User: How can a small protein grip a surface where exposed hydrophobic side chains sit among charged ones? The target is the capsular polysaccharide assembling protein CapF C-terminal domain-containing protein from the Parcubacteria group, and the binder is a 79-residue minibinder.

Target: MKKIKKSLVKIKPCKKVNTFDVKTKKSNGWLLEVISDRDGFTKHLRGQVYLAVADPGEFKGFHLHADADYFVTCLKGTIKHVVYKTIKEKEEIKMGDDNFKTVFLPKGYPHAFDNIGKEPAYIMVYRYPAWSPDIKEQFDIPKNQIENPESWKKIRAFIKDFNKRKL

Starting binder: MDLFDFQLKMGKYLSQQEQFEFMLIYYDFEESGDKRALFRALQEFFKKHLPSYYLKMDEDGNLRVYDADTDRLLYRVIV

In silico complex, binder last:
Amino acid sequence: MKKIKKSLVKIKPCKKVNTFDVKTKKSNGWLLEVISDRDGFTKHLRGQVYLAVADPGEFKGFHLHADADYFVTCLKGTIKHVVYKTIKEKEEIKMGDDNFKTVFLPKGYPHAFDNIGKEPAYIMVYRYPAWSPDIKEQFDIPKNQIENPESWKKIRAFIKDFNKRKL
Amino acid sequence: MDLFDFQLKMGKYLSQQEQFEFMLIYYDFEESGDKRALFRALQEFFKKHLPSYYLKMDEDGNLRVYDADTDRLLYRVIV
């Protein structure tokens, strides 16, 4: 008679997804889903960790997150983390394995990862709340729309309206 | 459902860049108030990106969303 045993460990295969440049539509790297509070390992996990990998010289973005705060660390390689605070205030933060740092990016600001090195860049992201297919809060924006005053006005209006409806 | 919620609902079937294009259409309408311009822009957008659905405008200027394969009414959108 066979006993049914509960496993001590819980195992989930990680989803690997190819990524593509917003402008050129060419492959620019990949993304690995590491862990999410939607995975069901524990009720204590909040948010999501994923790994973004940018091929040498490739650009990932621009991305807008209406609902999620981002914590970004480059674990291997060298990137320029590009953030628009306003249409006129672009911040560029160099980060990589020669000077580890974490960048906190609050929701509602467009950003991108620019691999300025000669090797693949491995970018660890913690975001809160976790991505969900049921909540469309993430947008990809061409650069010419970010630097367009009318588009900026609409982006800011959307962030305001989105957050009001959450309440 | 209203138009803001409709853009979010349909965003589940769109790429992140296409969702941004929808957002621009929504805020063009919010600025203009022109329901016919909105309808024409959405018809073109749906034909290009969401061909499984089609739209009609009713007598009150609201939108009806249909399944392109079955012609069933799926949603009413208040504009």

Advisor: It has to cover the hydrophobic patch while giving nearby charges partners. Here two binder helices meet the target's Phe139, Ile155, Phe158 and Phe162, bordered by Lys154, Asp161 and Arg165. All structures and changes in binding are computed, not measured. Substitutions are always in the binder, residues numbered above 100 are the target's, and each variant is compared with its parent, the best design so far.

User: What does Q16N/Q17E do? In the second helix, Gln16 lies along Gln138, Phe139 and Asp140, and Gln17 touches Pro142.

Advisor: It is predicted to bind far better and becomes the parent. Asn16 keeps a backbone hydrogen bond with Asp140 and adds a hydrogen bond to Lys136, which may explain the gain. Glu17 rests against Asp140, an unlikely help given their like charges, but neither substitution is isolated.

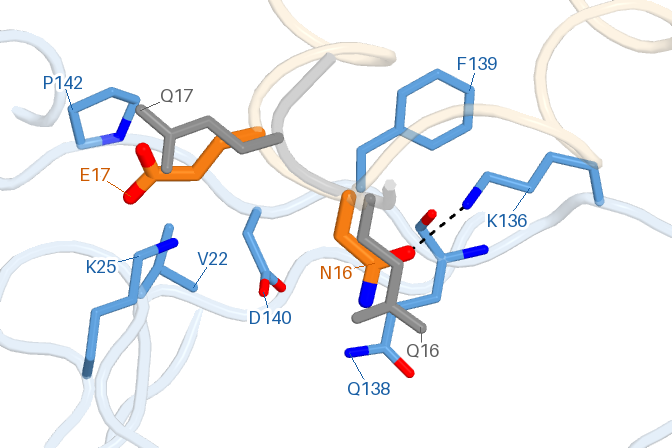
Q16N/Q17E near target Lys136, Asp140 and Pro142, with old side chains gray, new ones orange and target residues blue. Each close-up shows one of several predicted models, with close polar atoms joined by dashes; the discussion ignores those that don't recur across predictions.

User: And E30R/Y53F? Neither Glu30, in the second helix, nor Tyr53, in a strand, has a steady target contact.

Advisor: The pair is predicted to be harmless but no improvement, so the parent stays. Arg30 forms a salt bridge with Asp161, while Tyr27 loses its hydrogen bond to Ala157's backbone, perhaps offsetting it. Phe53 stays uninvolved.

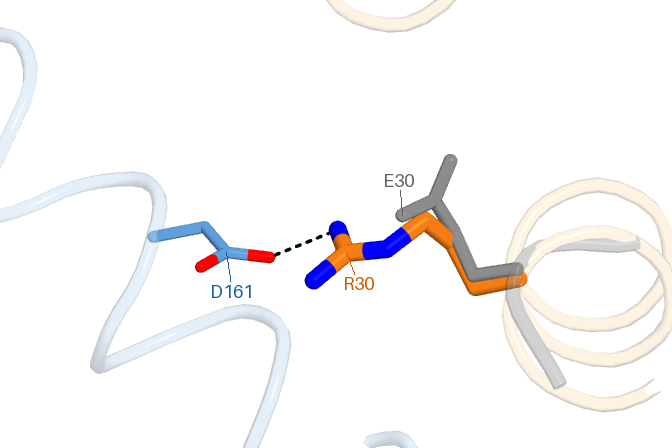
E30R beside target Asp161.

User: What about L14Q/E31G? Loop residue Leu14 grazes Lys136, and Glu31 pairs with Lys153 near the like-charged Glu150.

Advisor: This ranks far lower, with no reliable binding pose. Glycine removes the salt bridge and may loosen the helix, though losing leucine could also matter.

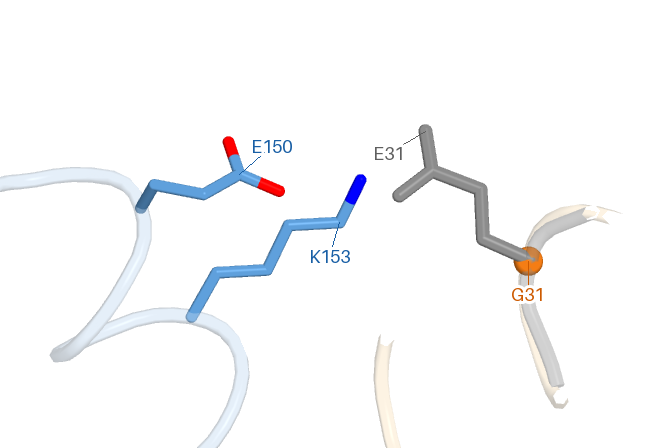
E31G overlaid on the parent's pose, with target Glu150 and Lys153.

User: How does Q7M/Q19S fare? Gln7, in the first helix, just brushes Phe158, while Gln19 rests on Lys136 and Phe139.

Advisor: It is expected to enhance affinity and is carried forward as the parent. Met7 packs against Phe158, and Ser19 hydrogen-bonds to Lys136 while still touching Phe139. Binder Lys12 and Tyr27 gain hydrogen bonds to the target backbone. Both the added hydrophobic cover and the compact polar residue plausibly contribute.

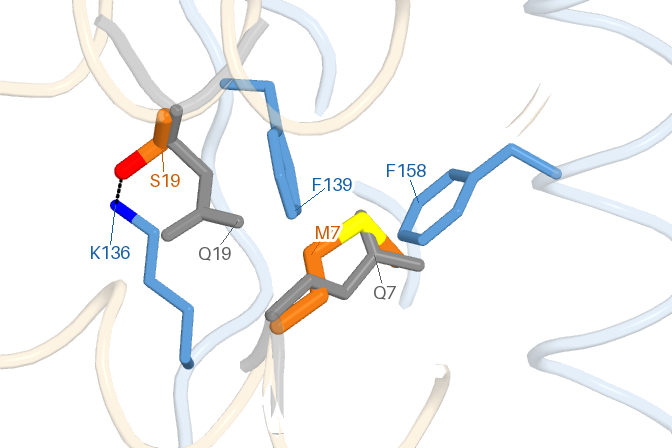
Q7M/Q19S with target Lys136, Phe139 and Phe158.

User: What of F4D/L24Q? Phe4 covers Phe158, Asp161, Phe162 and Arg165, and Leu24 leans on Lys154.

Advisor: It comes out far behind in the prediction, without a convincing pose. Aspartate probably strips cover from the aromatic patch and repels Asp161, although Gln24 may share the cost.

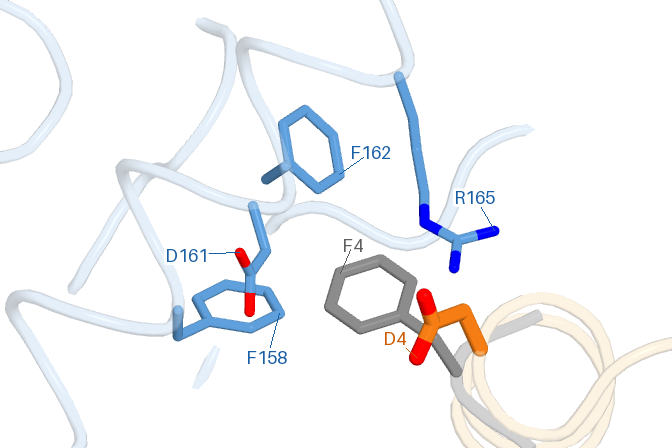
F4D overlaid on the parent's pose, with target Phe158, Asp161, Phe162 and Arg165.

User: Leu8 sits against Phe158 and Phe162, and Ser19 bonds to Lys136. What happens with L8F/S19Y?

Advisor: The variant is predicted to bind worse. Phe8 reaches Ile135 and Lys136 and keeps Phe162 but leaves Phe158, while Tyr19 bonds to Lys136's backbone. The larger rings may fit less well despite their new contacts.

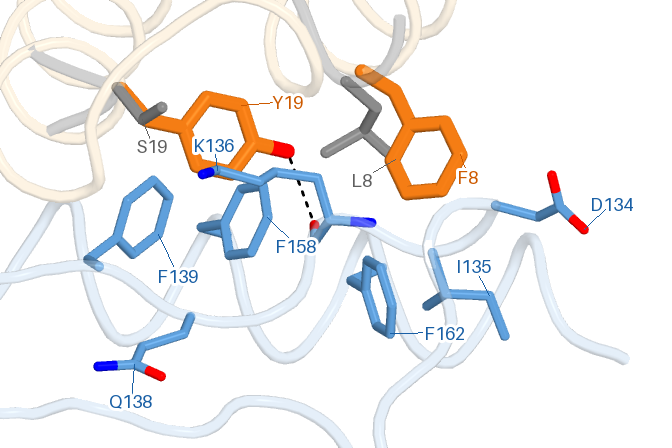
L8F/S19Y with target Ile135, Lys136, Phe139, Phe158 and Phe162.

User: And S15T/S19K, changing that same Ser19 and loop residue Ser15, which skims Lys136?

Advisor: It ranks lower. Thr15 makes no steady contact, and Lys19 bonds to the backbone of Lys136 and Gln138. Meanwhile Lys12 and Asn16 lose their hydrogen bonds to Asp134 and Lys136 respectively, so the long lysine may disturb this polar network.

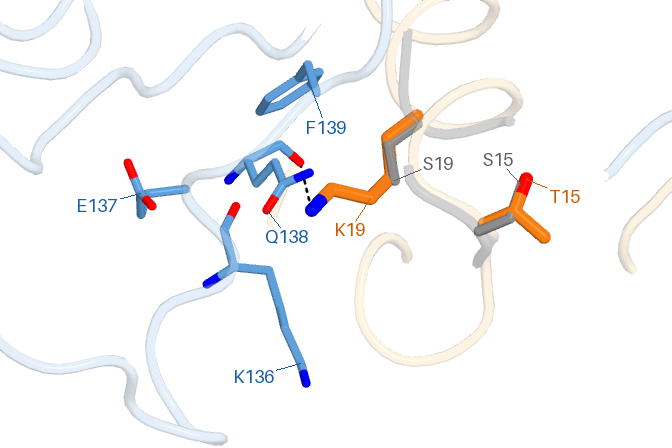
S15T/S19K with target Lys136, Gln138 and Phe139.

User: What about S19L/F20Y? Ser19 bonds to Lys136, and Phe20 nestles among Asp140, Ile141, Pro142, Gln145 and Ile155.

Advisor: This is expected to reduce affinity sharply, and no dependable pose emerges. Leucine's side chain cannot hydrogen-bond, and tyrosine's hydroxyl may not fit Phe20's niche.

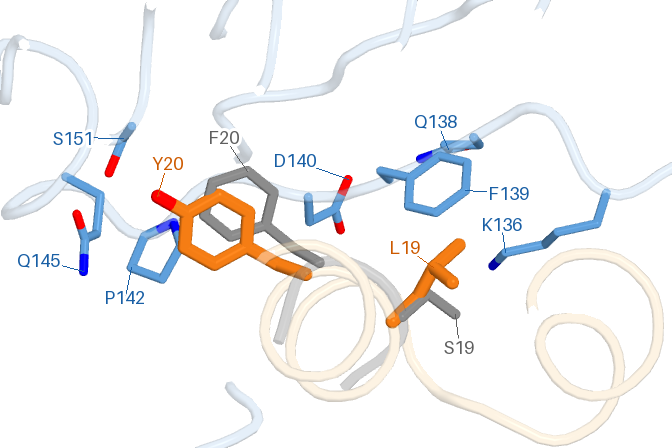
S19L/F20Y overlaid on the parent's pose, with target Lys136, Phe139, Pro142 and Gln145.

User: How about L8K/K12Y in the first helix? Leu8 touches Phe158 and Phe162, and Lys12 bonds to Asp134's backbone.

Advisor: The pair is predicted to be very harmful. The binder shifts, neither new residue holds a contact, and Tyr27 loses its bonds to the target backbone. A charge likely suits the aromatic patch poorly, and Lys12's bond is gone too.

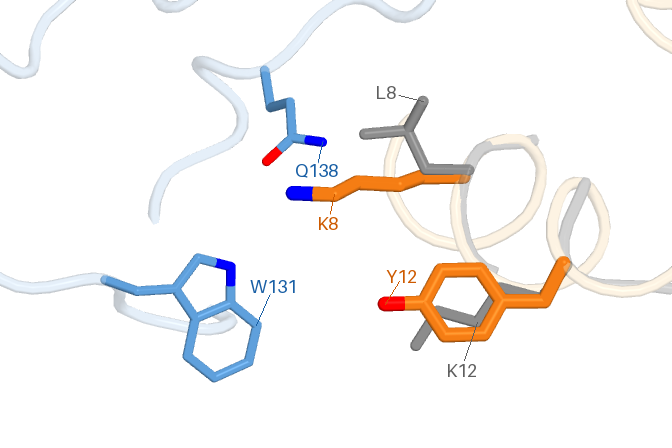
L8K/K12Y with the parent laid onto the new pose, near target Trp131 and Gln138.

User: What does S15N/Y27W do? Ser15 skims Lys136. Tyr27, in the second helix, lies against Lys154, Ala157 and Phe158, hydrogen-bonding to Asp161 and the backbone of Ala157 and Phe158.

Advisor: It is predicted to bind much worse. Asn15 remains marginal, and Trp27 keeps the packing but loses the hydrogen bonds, suggesting that tyrosine's hydroxyl matters.

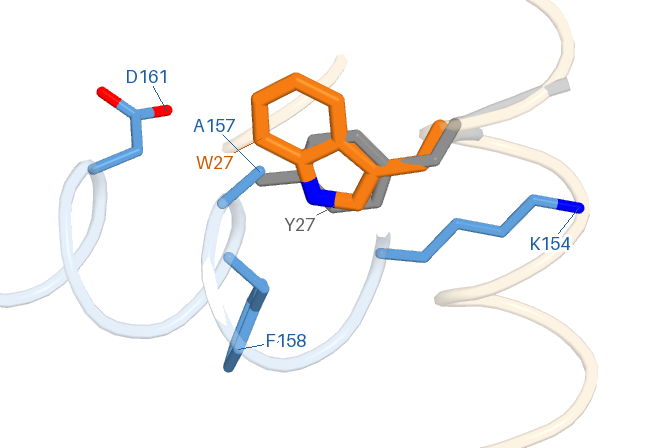
Y27W with target Lys154, Ala157, Phe158 and Asp161.

User: And F4W/Y27H, replacing that tyrosine and the ring covering Phe158 and Phe162?

Advisor: It comes out behind in the prediction. Trp4 keeps Phe4's partners, but Asp5 loses its salt bridge to Arg165, and Leu8 leaves Phe162. His27 packs without tyrosine's hydrogen bonds, perhaps because it is too short.

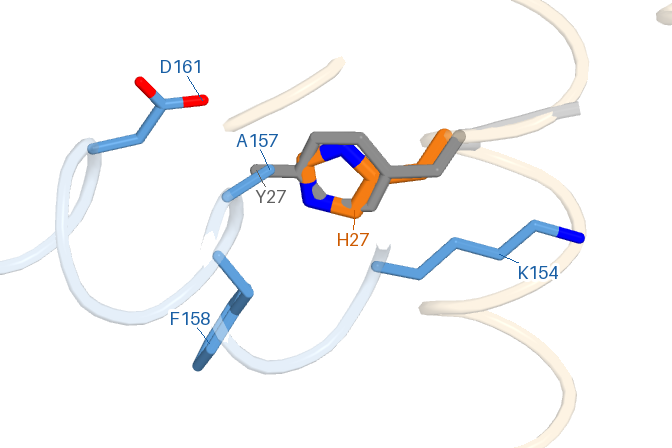
Y27H with target Lys154, Ala157, Phe158 and Asp161.

User: What if E17K/Y27H replaces Glu17, beside Asp140, along with the hydrogen-bonding Tyr27?

Advisor: It ranks far lower and has no trustworthy pose. His27 retained a pose alongside Trp4, so Lys17 may add a penalty, which the contacts do not explain given the neighboring aspartate.

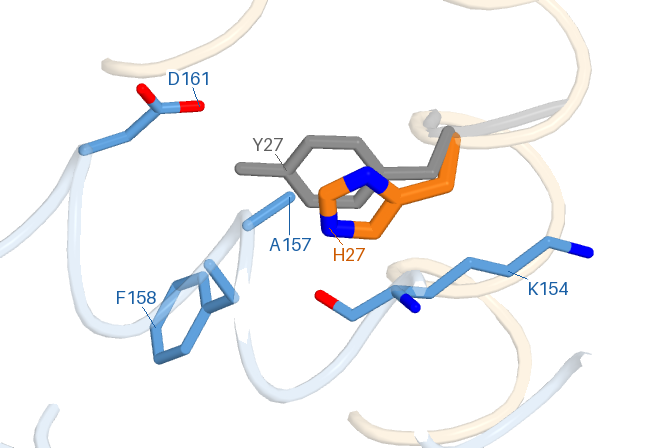
Y27H overlaid on the parent's pose, with target Lys154, Phe158 and Asp161.

User: What about E17D/F20K, where Glu17 touches Asp140 and Phe20 meets Ile141, Pro142 and Ile155?

Advisor: A large drop in affinity is expected, and the pose is uncertain. Putting a charge into that largely nonpolar niche seems the likelier cause, though Asp17 is not tested separately.

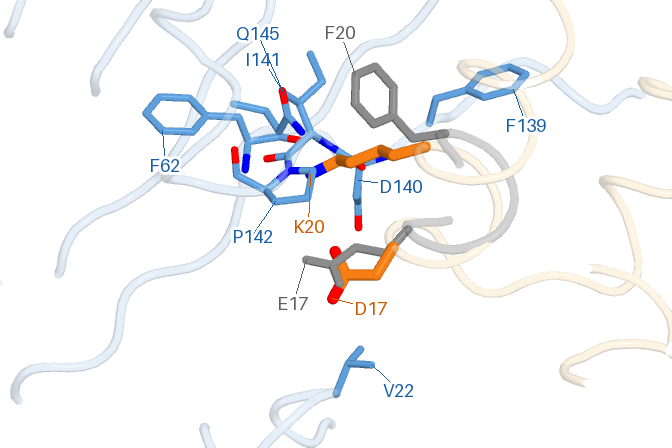
E17D/F20K overlaid on the parent's pose, with target Asp140, Ile141 and Pro142.

User: How does S19F/Y27R fare, changing the hydroxyls that face Lys136 and Asp161?

Advisor: It falls far behind in the prediction, with no settled pose. Phe19 may crowd its site. Arginine could in principle pair with Asp161, but probably cannot reproduce tyrosine's ring packing.

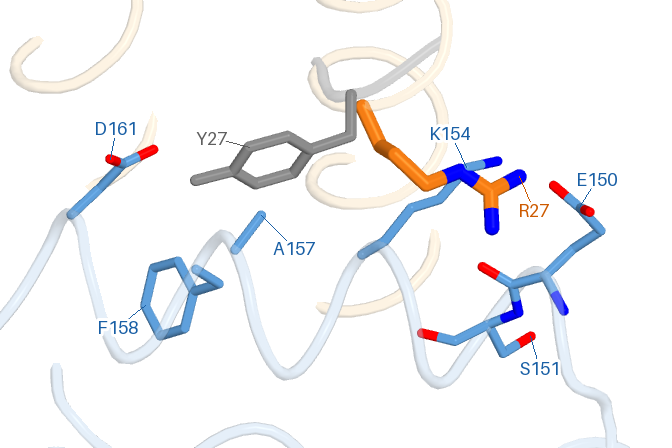
Y27R overlaid on the parent's pose, with target Lys154, Phe158 and Asp161.

User: And N16L/Y27F? Asn16 bonds to Lys136 and Asp140, and Tyr27 to Ala157, Phe158 and Asp161.

Advisor: This is predicted to be strongly harmful, leaving no credible pose. Both side chains keep roughly their size but lose their polar groups, so the missing hydrogen bonds are a plausible cause.

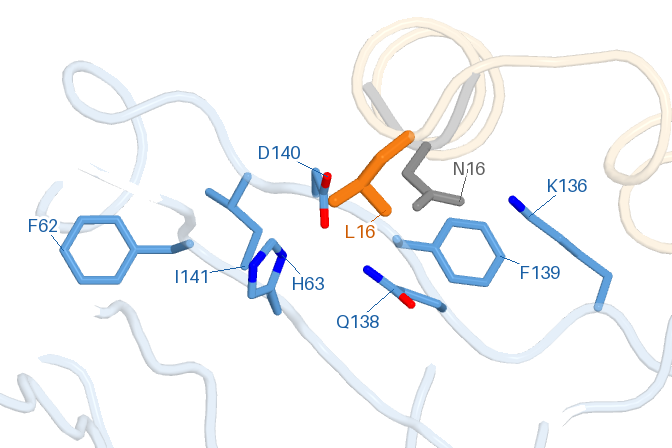
N16L overlaid on the parent's pose, with target Lys136, Phe139 and Asp140.

User: What of S15T/L24M? Ser15 lightly touches Lys136, and Leu24 rests on Lys154.

Advisor: It ranks much lower, without a reliable pose. The contacts do not explain such a loss from two conservative substitutions.

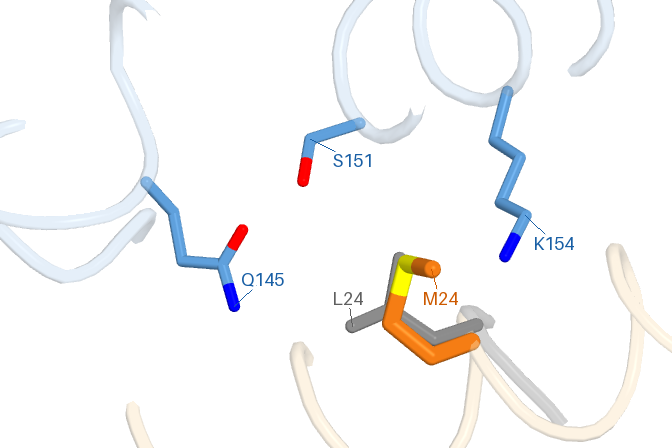
L24M overlaid on the parent's pose, with target Gln145, Ser151 and Lys154.

User: What happens with F4Y/Y27Q, at the two rings that touch Phe158 and Asp161?

Advisor: The variant is predicted to bind far worse, and its placement is unresolved. Glutamine offers hydrogen bonds but no ring, and Tyr4 brings a hydroxyl to a partly hydrophobic contact. Either could be responsible.

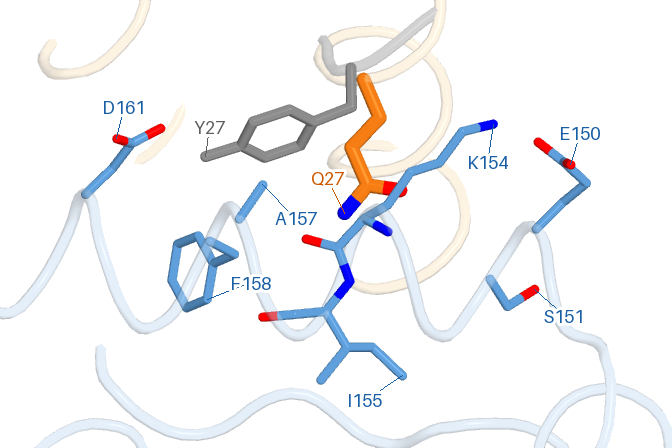
Y27Q overlaid on the parent's pose, with target Lys154, Ala157, Phe158 and Asp161.

User: And L8I/Y27R? Leu8 meets Phe158 and Phe162, while Tyr27 both packs and hydrogen-bonds around Phe158.

Advisor: It is expected to reduce affinity greatly, again with no dependable pose. Both Arg27 variants behave this way, which points toward the lost tyrosine, although isoleucine's branching may also strain the first helix.

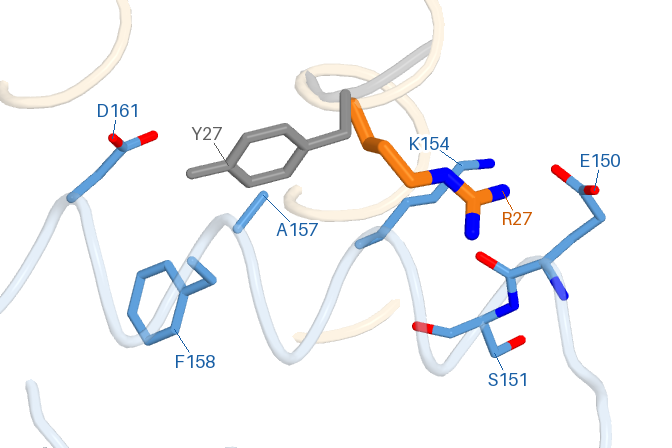
Y27R overlaid on the parent's pose, with target Ala157, Phe158 and Asp161.

User: Which design is best overall?

Advisor: The one carrying Q7M/Q16N/Q17E/Q19S, which has a confidently modelled interface and is predicted to bind far better than the start.

Final binder: MDLFDFMLKMGKYLSNEESFEFMLIYYDFEESGDKRALFRALQEFFKKHLPSYYLKMDEDGNLRVYDADTDRLLYRVIV

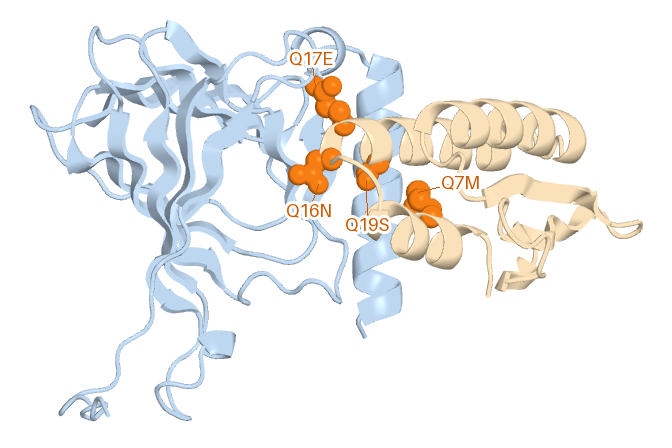
The whole final complex, with the target pale blue, the binder pale orange and the side chains that differ from the start as orange spheres.

User: So what does this target want from a binder?

Advisor: The predictions favor hydrophobic cover from binder Phe4, Met7, Leu8 and Met23 around Phe158, with Phe20 against Ile141, Pro142 and Ile155, and Leu24 on Lys154. Position 27 appears to need tyrosine, combining a packing ring with a hydrogen-bonding hydroxyl. Compact polar residues, Asn16 and Ser19, suit Lys136, with Glu17 alongside and Lys12 bonding to Asp134's backbone. Acidic binder residues at 2, 5, 28 and 31 pair with Arg165, Lys154 and Lys153 at the rim.

Because the substitutions come in pairs, individual preferences are inferences. Still, the predictions argue against charges at 4, 8 or 20, bulky residues at 19, and any tested replacement for Tyr27.